# Designing a nanobody against a DUF433 domain-containing protein

The target, a DUF433 domain-containing protein from Ignavibacteria bacterium: MSKVINIDPEIMSGAPVFAGSRVTIKTFFDYLEQGHSIEDFLEGFPSVSREQVLNLLDLARQTLTCKEKLSMIYEDIVR

The starting nanobody (both chains are numbered sequentially): EVQLLESGGGLVQPGGSLRLSCAASGRSISGSDLAWFRQAPGKERELVSEITNDGKINYADSVKGRFTISRDNSKNTLYLQMNSLKPEDTAVYYCNALVFTEDITREYWGQGTLVTVSS

A model of the two together, with the target as the first chain:
């Protein structure tokens, strides 16, 4: 299984990046929040592959759709 | 759009020095996250050095103490001073920029410049 996220103090001051790149995970979510597509992102960041983006989304989906994992990171869950 | 053009590569003997330049056009790279990468034949491209938009500088362990990254915003140019060159430094060197414009960031690559360190 290819690594998706890399954290290295010598790369972007330790910010989480897509493995093999200097592109932060935050940048990807900023793109989506601004209304851009995954295709727009991939065109803008040649060092990131579609597979990496899909694997990142899969990781997020597994975390956010699991009650136990979500409860570990989100205090203010509405009942 | 941004275009990046590397220059300064060539053939040099071990222990020698070269200075690589990366001239940017199209937009200012002031405030951009800039880097040098290299790729030796048959190897994966690797990060050599970076200078982030807040001015922090990092080097790969293999070049630390021998290479110096810098930029000159007035010339819109990124530099890599390479001293005490070794045969293992032989590679195509690429300029990389993460440029923020108009609320969007994009990644740009140069075409590369060949550095050969050989007797």
């Amino acid at each position: 299984m290819s690594k998706v996220i890399n954290i290295d103090p010598e790369i972007m001051s330790g910010a989480p990046v897509f493995a093999g790149s200097r592109v932060t995970i935050k940048t990807f979510f900023d793109y989506l929040e601004q209304g851009h597509s995954i295709e727009d992102f991939l065109e803008g960041f040649p060092s990131v592959s579609r597979e990496q983006v899909l694997n990142l989304l899969d990781l997020a989906r597994q975390t956010l759709t699991c009650k136990e994992k979500l409860s570990m990171i989100y205090e203010d869950i509405v009942r | 759009e941004v275009q990046l053009l590397e220059s300064g590569g060539g053939l040099v003997q071990p222990g020698g020095s070269l200075r690589l330049s990366c001239a940017a056009s199209g937009r200012s790279i002031s405030g951009s996250d800039l880097a040098w990468f290299r790729q030796a034949p048959g190897k994966e491209r690797e990060l050599v050095s970076e200078i982030t938009n807040d001015g922090k500088i990092n080097y790969a362990d293999s070049v630390k103490g021998r290479f110096t990254i810098s930029r000159d915003n007035s010339k819109n140019t990124l530099y890599l001073q390479m001293n005490s060159l070794k045969p293992e430094d032989t590679a195509v060197y690429y300029c990389n920029a993460l440029v923020f414009t108009e609320d969007i960031t994009r990644e740009y690559w140069g075409q590369g410049t060949l550095v050969t360190v050989s007797s």

All structures and binding outcomes here are computed predictions, with no experiment behind them.

## Candidate 1: Thr52→Leu

Problem: Would Thr52→Leu help or hurt the nanobody's predicted interaction with the target?

Solution: Help. In the binder's CDR2 loop, threonine and leucine both rest against the target's Met12. Leucine is larger and has no hydroxyl, which probably makes it a better partner for greasy methionine. This candidate becomes the parent sequence, the design that further swaps build on.

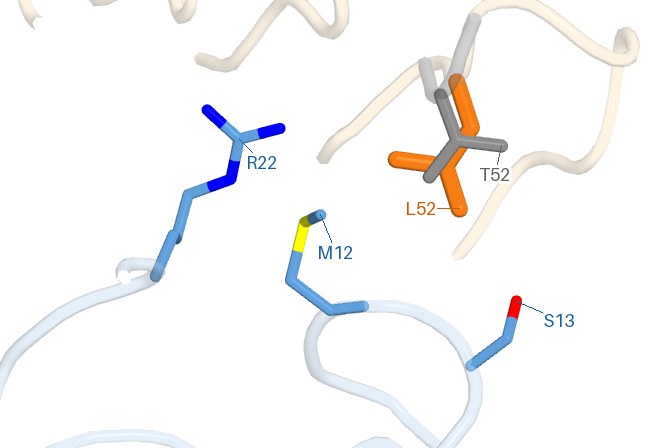
Thr52→Leu beside Met12, Ser13 and Arg22, with the old side chain gray, the new one orange and target residues blue. These views use one predicted model apiece and draw its polar contacts as dashes; the description keeps to bonds found in a majority of the models.

## Candidate 2: Ala35→Gln + Leu52→Asp

Problem: Could Ala35→Gln + Leu52→Asp boost affinity for the target?

Solution: No, predicted binding falls sharply. In the parent sequence, CDR1's Ala35 sits against the target's Arg22, and Leu52 against its Met12. The candidate yields no reliable binding arrangement. Glutamine may crowd the arginine, or charged aspartate may suit methionine poorly, but the effects cannot be separated. Both swaps are dropped.

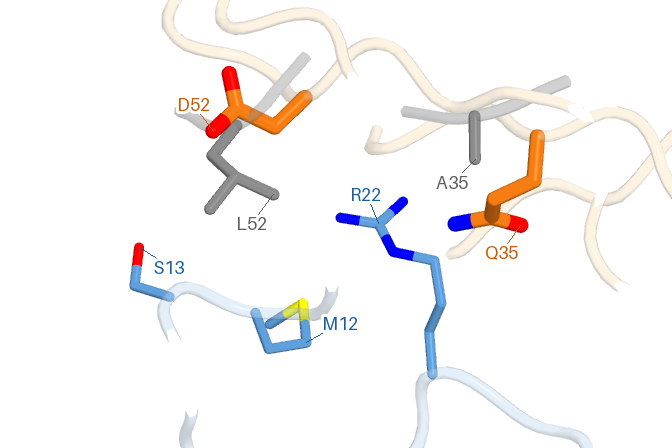
Ala35→Gln + Leu52→Asp near the target's Met12, Ser13 and Arg22.

## Candidate 3: Leu98→Tyr + Asp103→Asn

Problem: In short, what is the expected effect of Leu98→Tyr + Asp103→Asn?

Solution: Binding is expected to weaken greatly. CDR3's Leu98 nestles among the target's Met12, Arg22 and Phe45. Tyrosine keeps the latter two and hydrogen-bonds to the backbone of Arg22 and Val23, but loses Met12. Asn103 lacks the backbone hydrogen bond that Asp103 makes to the target's Gln34.

The binder's Asp33, Thr105 and Trp109 also lose contact with the target's Met12, Phe45 and Pro46, respectively. The bulky ring may pry the surfaces apart, though either swap could be responsible. Neither is kept.

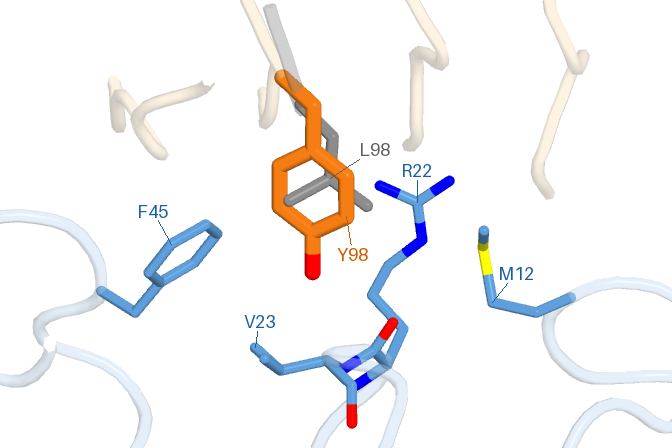
Leu98→Tyr among the target's Met12, Arg22, Val23 and Phe45.

## Candidate 4: Lys56→Thr

Problem: True or false: Lys56→Thr would cost the binder some predicted affinity.

Solution: False; it is about unchanged. Either residue at this CDR2 position only grazes the target's Ser13, so the lysine's charge seems to matter little. The binder's Asp33 slips away from the target's Met12 at no evident cost. The parent sequence keeps Lys56.

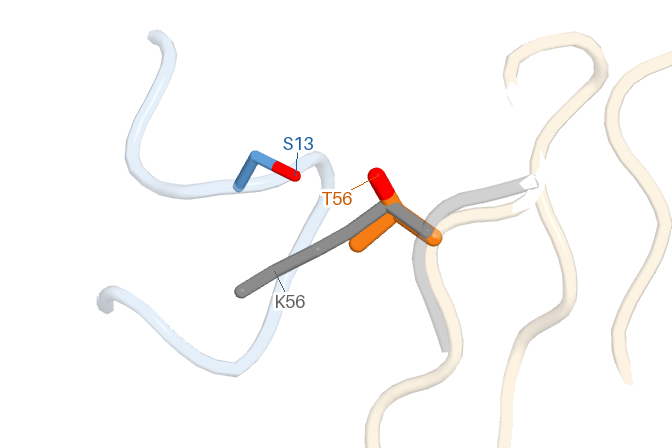
Lys56→Thr near the target's Ser13.

## Candidate 5: Leu34→Phe + Glu107→Gln

Problem: Would Leu34→Phe + Glu107→Gln help or hurt modelled binding?

Solution: Hurt, badly. CDR1's Leu34 hardly reaches the target's Arg22, but CDR3's Glu107 is busy: it makes a backbone-to-backbone hydrogen bond with the target's Gly44, lies against Phe45 and Pro46, and hydrogen-bonds to Ser47, including its backbone.

The candidate cannot be placed on the target with confidence. Glutamine may accept those hydrogen bonds less well, or phenylalanine may distort the nanobody. Both are discarded.

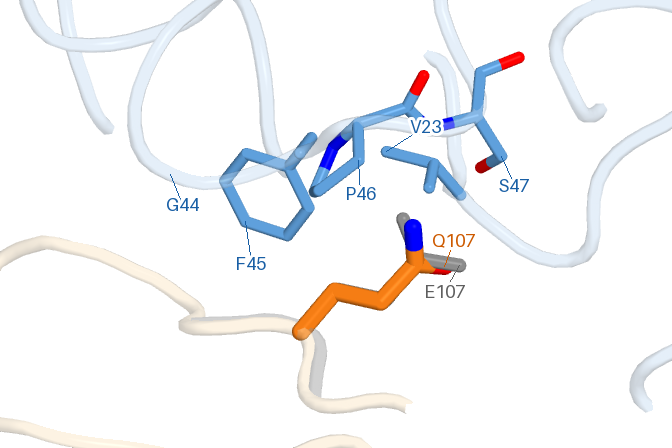
Glu107→Gln laid onto the parent sequence's pose, beside the target's Val23, Gly44, Phe45, Pro46 and Ser47.

## Candidate 6: Glu50→Trp

Problem: Could Glu50→Trp strengthen the interaction?

Solution: No, it is predicted to weaken it severely. CDR2's Glu50 forms a salt bridge with the target's Arg22, hydrogen-bonds to the Met12 backbone and touches Ile11. Tryptophan trades all this for contact with the target's Glu10.

The binder's Asp33 gains a backbone hydrogen bond to Arg22, but Asp33, Leu52 and Leu98 all lose hold of Met12. A large neutral ring apparently both removes the arginine's charge partner and displaces the surrounding packing. Glu50 stays.

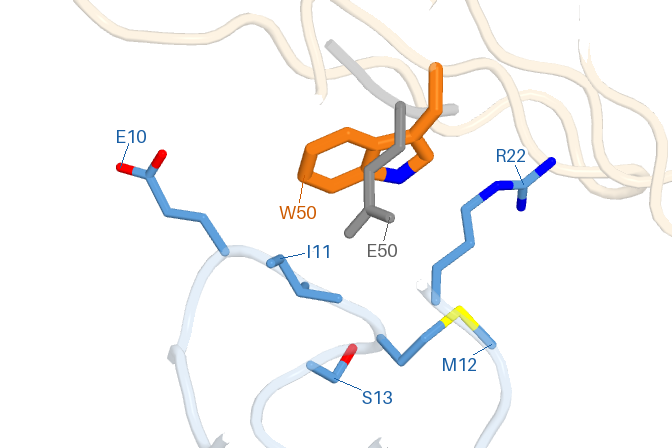
Glu50→Trp among the target's Glu10, Ile11, Met12, Ser13 and Arg22.

## Candidate 7: Thr105→Leu

Problem: Briefly, what should Thr105→Leu do to binding?

Solution: It is expected to enhance it. Both residues at this CDR3 position hydrogen-bond through their backbone to the target's Tyr31 and lean on its Phe45. With the partners unchanged, the likely explanation is that leucine offers the aromatic ring more nonpolar surface. Leu105 joins the parent sequence.

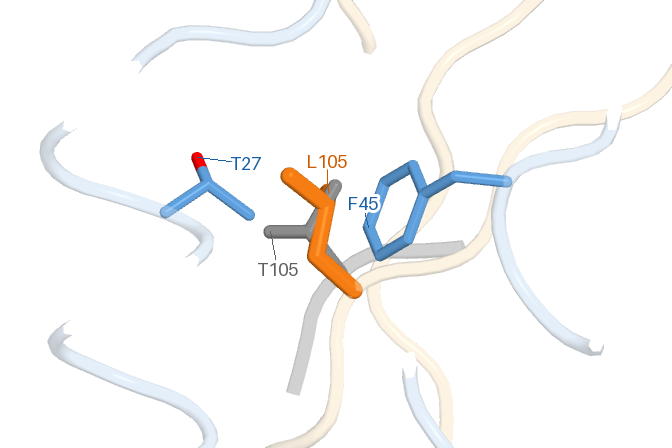
Thr105→Leu beside the target's Thr27 and Phe45.

## Candidate 8: Leu34→Met

Problem: True or false: Leu34→Met would weaken modelled binding.

Solution: False; it holds steady. Like leucine, methionine makes only marginal contact with the target's Arg22. Exchanging similarly sized hydrophobic side chains here seems to offer the target nothing new, and Leu34 remains.

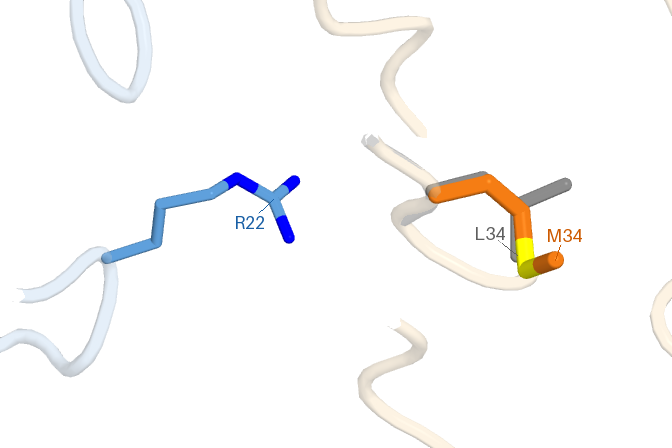
Leu34→Met near the target's Arg22.

## Candidate 9: Asp103→Ser

Problem: Would Asp103→Ser help or hurt the predicted interaction?

Solution: Neither, really. In the current parent sequence, Asp103 merely brushes the target's Gln34, without the earlier backbone hydrogen bond, and serine does the same. The negative charge appears dispensable, but the swap brings no gain and is left out.

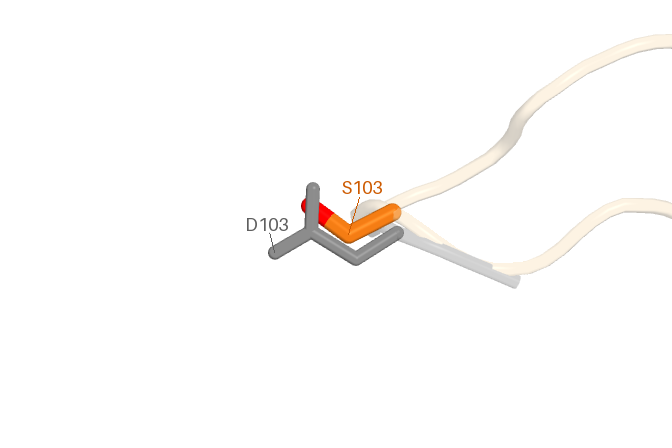
Asp103→Ser, with no target residue close enough to draw.

## Candidate 10: Leu34→Thr

Problem: Could Leu34→Thr boost affinity?

Solution: No, predicted binding stays level. The smaller, more polar threonine also just skims the target's Arg22. The binder's Leu98 loses contact with the target's Met12, yet that alone appears tolerable. The parent sequence is unchanged.

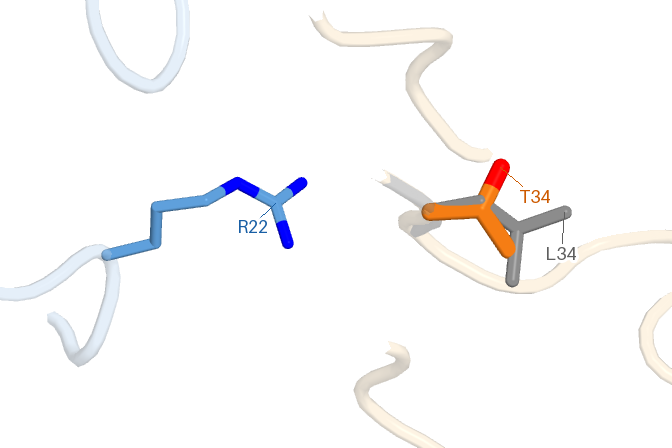
Leu34→Thr near the target's Arg22.

## Candidate 11: Ala35→Tyr

Problem: What is the expected effect of Ala35→Tyr?

Solution: A steep drop in predicted binding. Alanine's methyl group fits against the target's Arg22, whereas tyrosine leaves no dependable model of the complex. The arginine probably needs the room that a small side chain leaves, which would also fit the result for the pair containing Gln35. Ala35 stays.

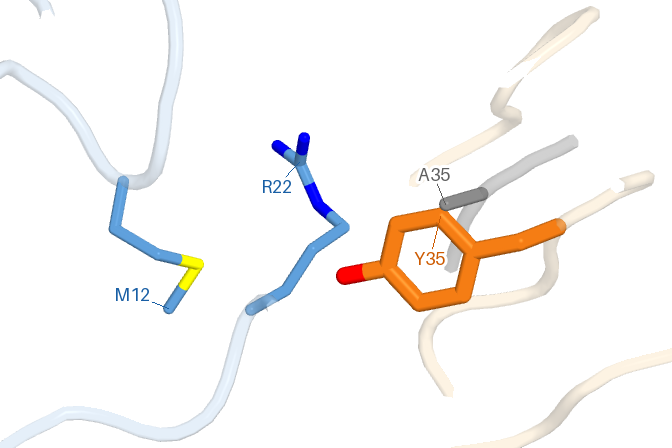
Ala35→Tyr beside the target's Met12 and Arg22.

## Candidate 12: Asn58→Ser + Tyr59→Ser

Problem: True or false: Asn58→Ser + Tyr59→Ser would cost some binding.

Solution: False; predicted binding improves. In CDR2, Asn58 touches the target's Glu10. Ser58 keeps that contact and adds a hydrogen bond to the Glu10 backbone, perhaps because its short side chain fits closer. Position 59 is only at the fringe of Glu10 with either residue.

The binder's Asp33 also gains a backbone hydrogen bond to the target's Arg22. This comparison cannot divide the credit between the swaps, and both enter the parent sequence.

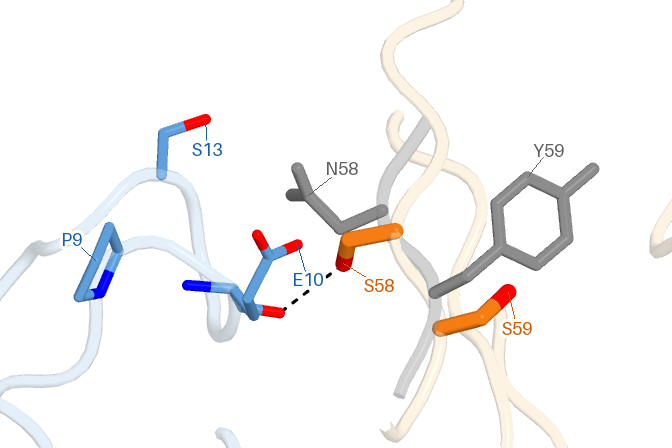
Asn58→Ser + Tyr59→Ser near the target's Pro9, Glu10 and Ser13.

## Candidate 13: Asn96→Tyr

Problem: Would Asn96→Tyr help or hurt computed binding?

Solution: Hurt, by a wide margin. CDR3's Asn96 hydrogen-bonds to the target's Arg22, while tyrosine only presses against it. The binder's Asp33 exchanges its backbone hydrogen bond to that arginine for a salt bridge, and Ala35 loses touch with it.

The binder's Glu50 also leaves the target's Ile11, and its Asp61 comes near the target's like-charged Glu10. The ring seems to disturb the arginine's whole setting, beyond what a new salt bridge can repay. Asn96 is retained.

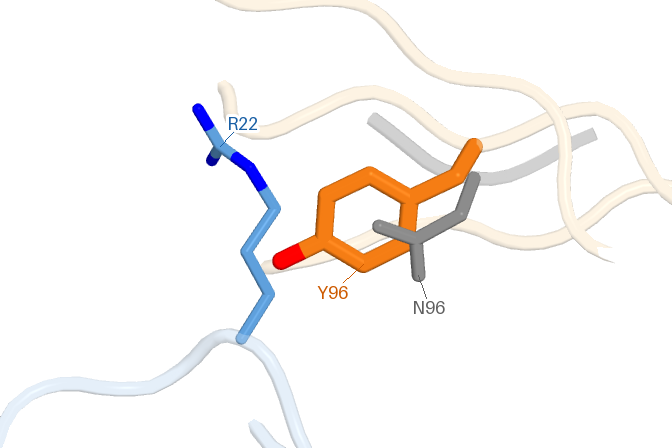
Asn96→Tyr beside the target's Arg22.

## Candidate 14: Phe100→Gln + Ile104→Leu

Problem: Could Phe100→Gln + Ile104→Leu tighten binding?

Solution: No, it is predicted to stay about the same. In CDR3, neither residue at 100 has a lasting contact with the target. Leu104 lies against the target's Tyr31 and His36 just as isoleucine does, plausibly because they are so alike in size and greasiness. Neither swap is adopted.

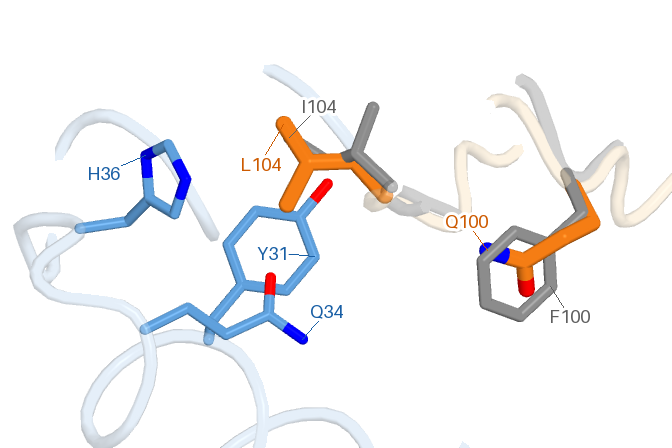
Phe100→Gln + Ile104→Leu, with the target's Tyr31, Gln34 and His36.

## Candidate 15: Ile104→Leu

Problem: What is the short verdict on Ile104→Leu alone?

Solution: No effect on binding is expected. Contact with the target's Tyr31 and His36 persists, suggesting that these rings are indifferent to where the side chain branches. The parent sequence keeps Ile104.

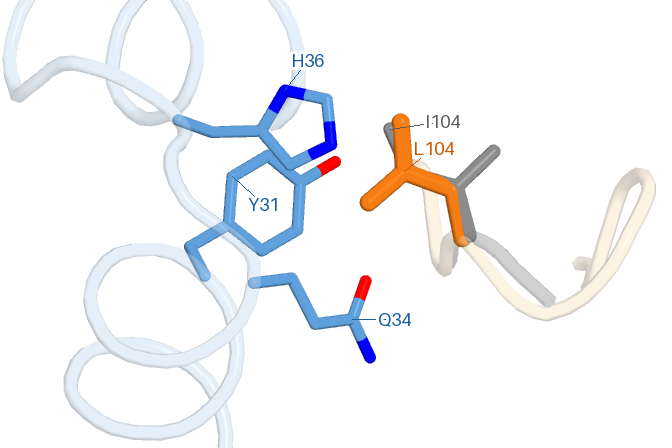
Ile104→Leu beside the target's Tyr31, Gln34 and His36.

## Candidate 16: Ser59→Tyr + Thr101→Val

Problem: True or false: Ser59→Tyr + Thr101→Val would reduce predicted affinity.

Solution: False; it is retained. Position 59 still only grazes the target's Glu10, and CDR3 position 101 has no stable partner either way. The binder loses Asp33's backbone hydrogen bond to the target's Arg22 and Ile104's contact with its His36, neither apparently essential. The pair is set aside.

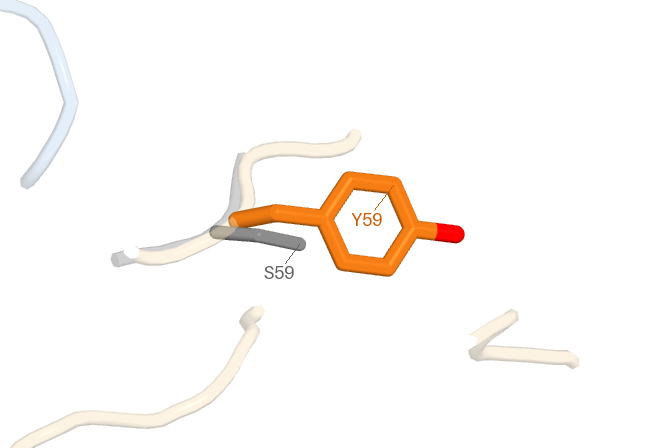
Ser59→Tyr, with no target residue near enough to show.

## Candidate 17: Ser59→Tyr

Problem: Would Ser59→Tyr by itself help or hurt modelled binding?

Solution: Neither. Tyrosine, like serine, scarcely meets the target's Glu10, although the binder's Asp33 again loses its backbone hydrogen bond to the target's Arg22. Undoing this half of candidate 12 costs essentially nothing, which points to Ser58 as the main source of that gain. Ser59 stays in the parent sequence.

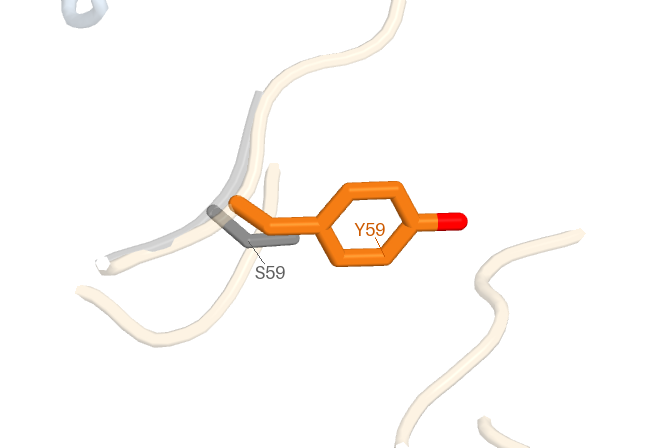
Ser59→Tyr, with no target residue within drawing range.

## Candidate 18: Asp103→Gly + Ile104→Leu

Problem: Could Asp103→Gly + Ile104→Leu raise affinity?

Solution: No, computed binding stays level. Glycine, like aspartate, has only a glancing contact with the target's Gln34, while Leu104 preserves the packing with its Tyr31 and His36. Position 103 seems to manage without a side chain at all. Neither swap is carried forward.

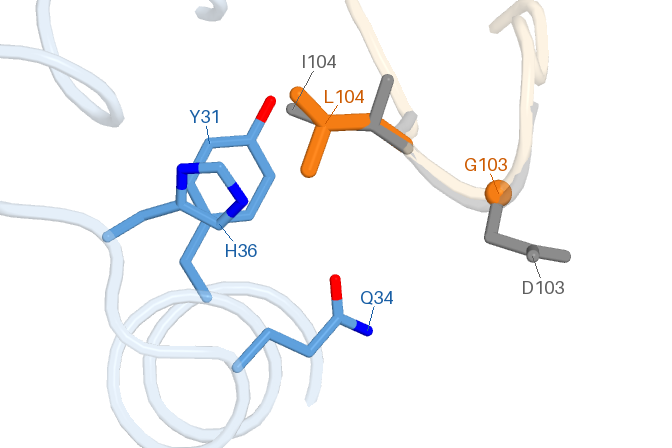
Asp103→Gly + Ile104→Leu beside the target's Tyr31, Gln34 and His36.

## Candidate 19: Ser59→Tyr + Ile104→Leu

Problem: In brief, what is expected of Ser59→Tyr + Ile104→Leu?

Solution: No real change in predicted binding, as with each swap alone. Tyr59 remains marginal to the target's Glu10, and Leu104 meets its Tyr31 and His36. The binder's Asp33 once more gives up its backbone hydrogen bond to the target's Arg22. The parent sequence stands.

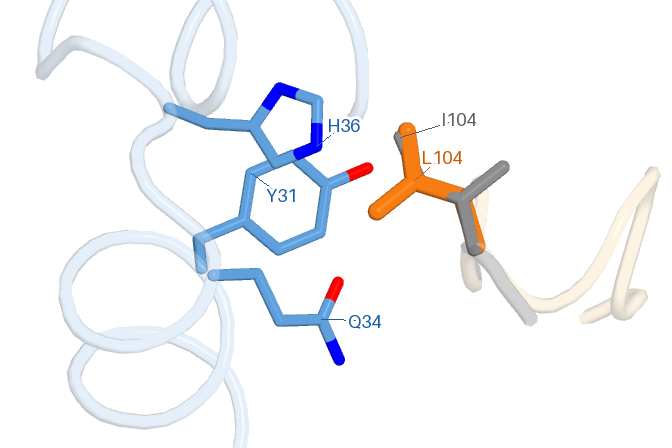
Ile104→Leu next to the target's Tyr31, Gln34 and His36.

## The resulting design

The best design is candidate 12, carrying Thr52→Leu + Asn58→Ser + Tyr59→Ser + Thr105→Leu. It is predicted to bind far better than the starting nanobody, and its interface is modelled with confidence.

Its sequence: EVQLLESGGGLVQPGGSLRLSCAASGRSISGSDLAWFRQAPGKERELVSEILNDGKISSADSVKGRFTISRDNSKNTLYLQMNSLKPEDTAVYYCNALVFTEDILREYWGQGTLVTVSS

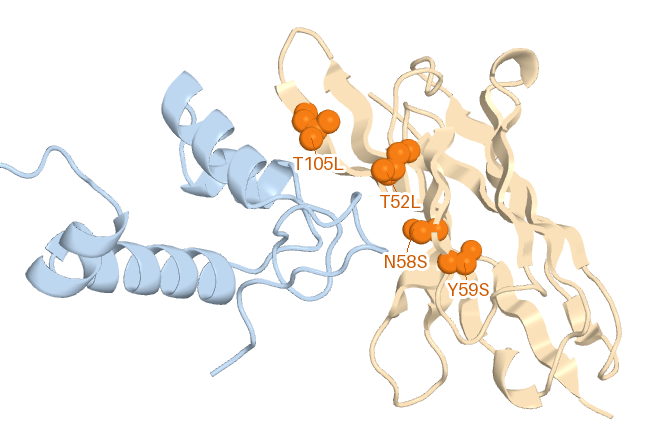
The whole final complex, with the target pale blue, the binder pale orange and side chains that differ from the start as orange spheres.

## What this target wants from a binder

The predictions favor a snug setting for the target's Arg22: a negative charge at binder position 50, a compact hydrogen-bonding residue at 96 and a small one at 35, with framework residues Phe37 and Leu47 alongside.

They also favor leucine over threonine at binder positions 52 and 105, against the target's Met12 and Phe45. The binder's Leu98 spans both, and either isoleucine or leucine at 104 suits the target's Tyr31 and His36.

Among polar contacts, the best model uses the binder's Ser58 to hydrogen-bond to the target's Glu10 backbone, Lys64 to pair with that glutamate's charge, and Glu107 to engage the target's Gly44 to Ser47 loop. Binder positions 34, 56, 59, 100, 101 and 103 tolerate some changes with no predicted gain.

Above all, the predictions argue against bulky aromatics at binder positions 35, 50 and 96, around the target's arginine. Gln35, Asp52, Tyr98, Asn103, Phe34 and Gln107 also call for caution in the binder, though each appears only within a pair that fares poorly.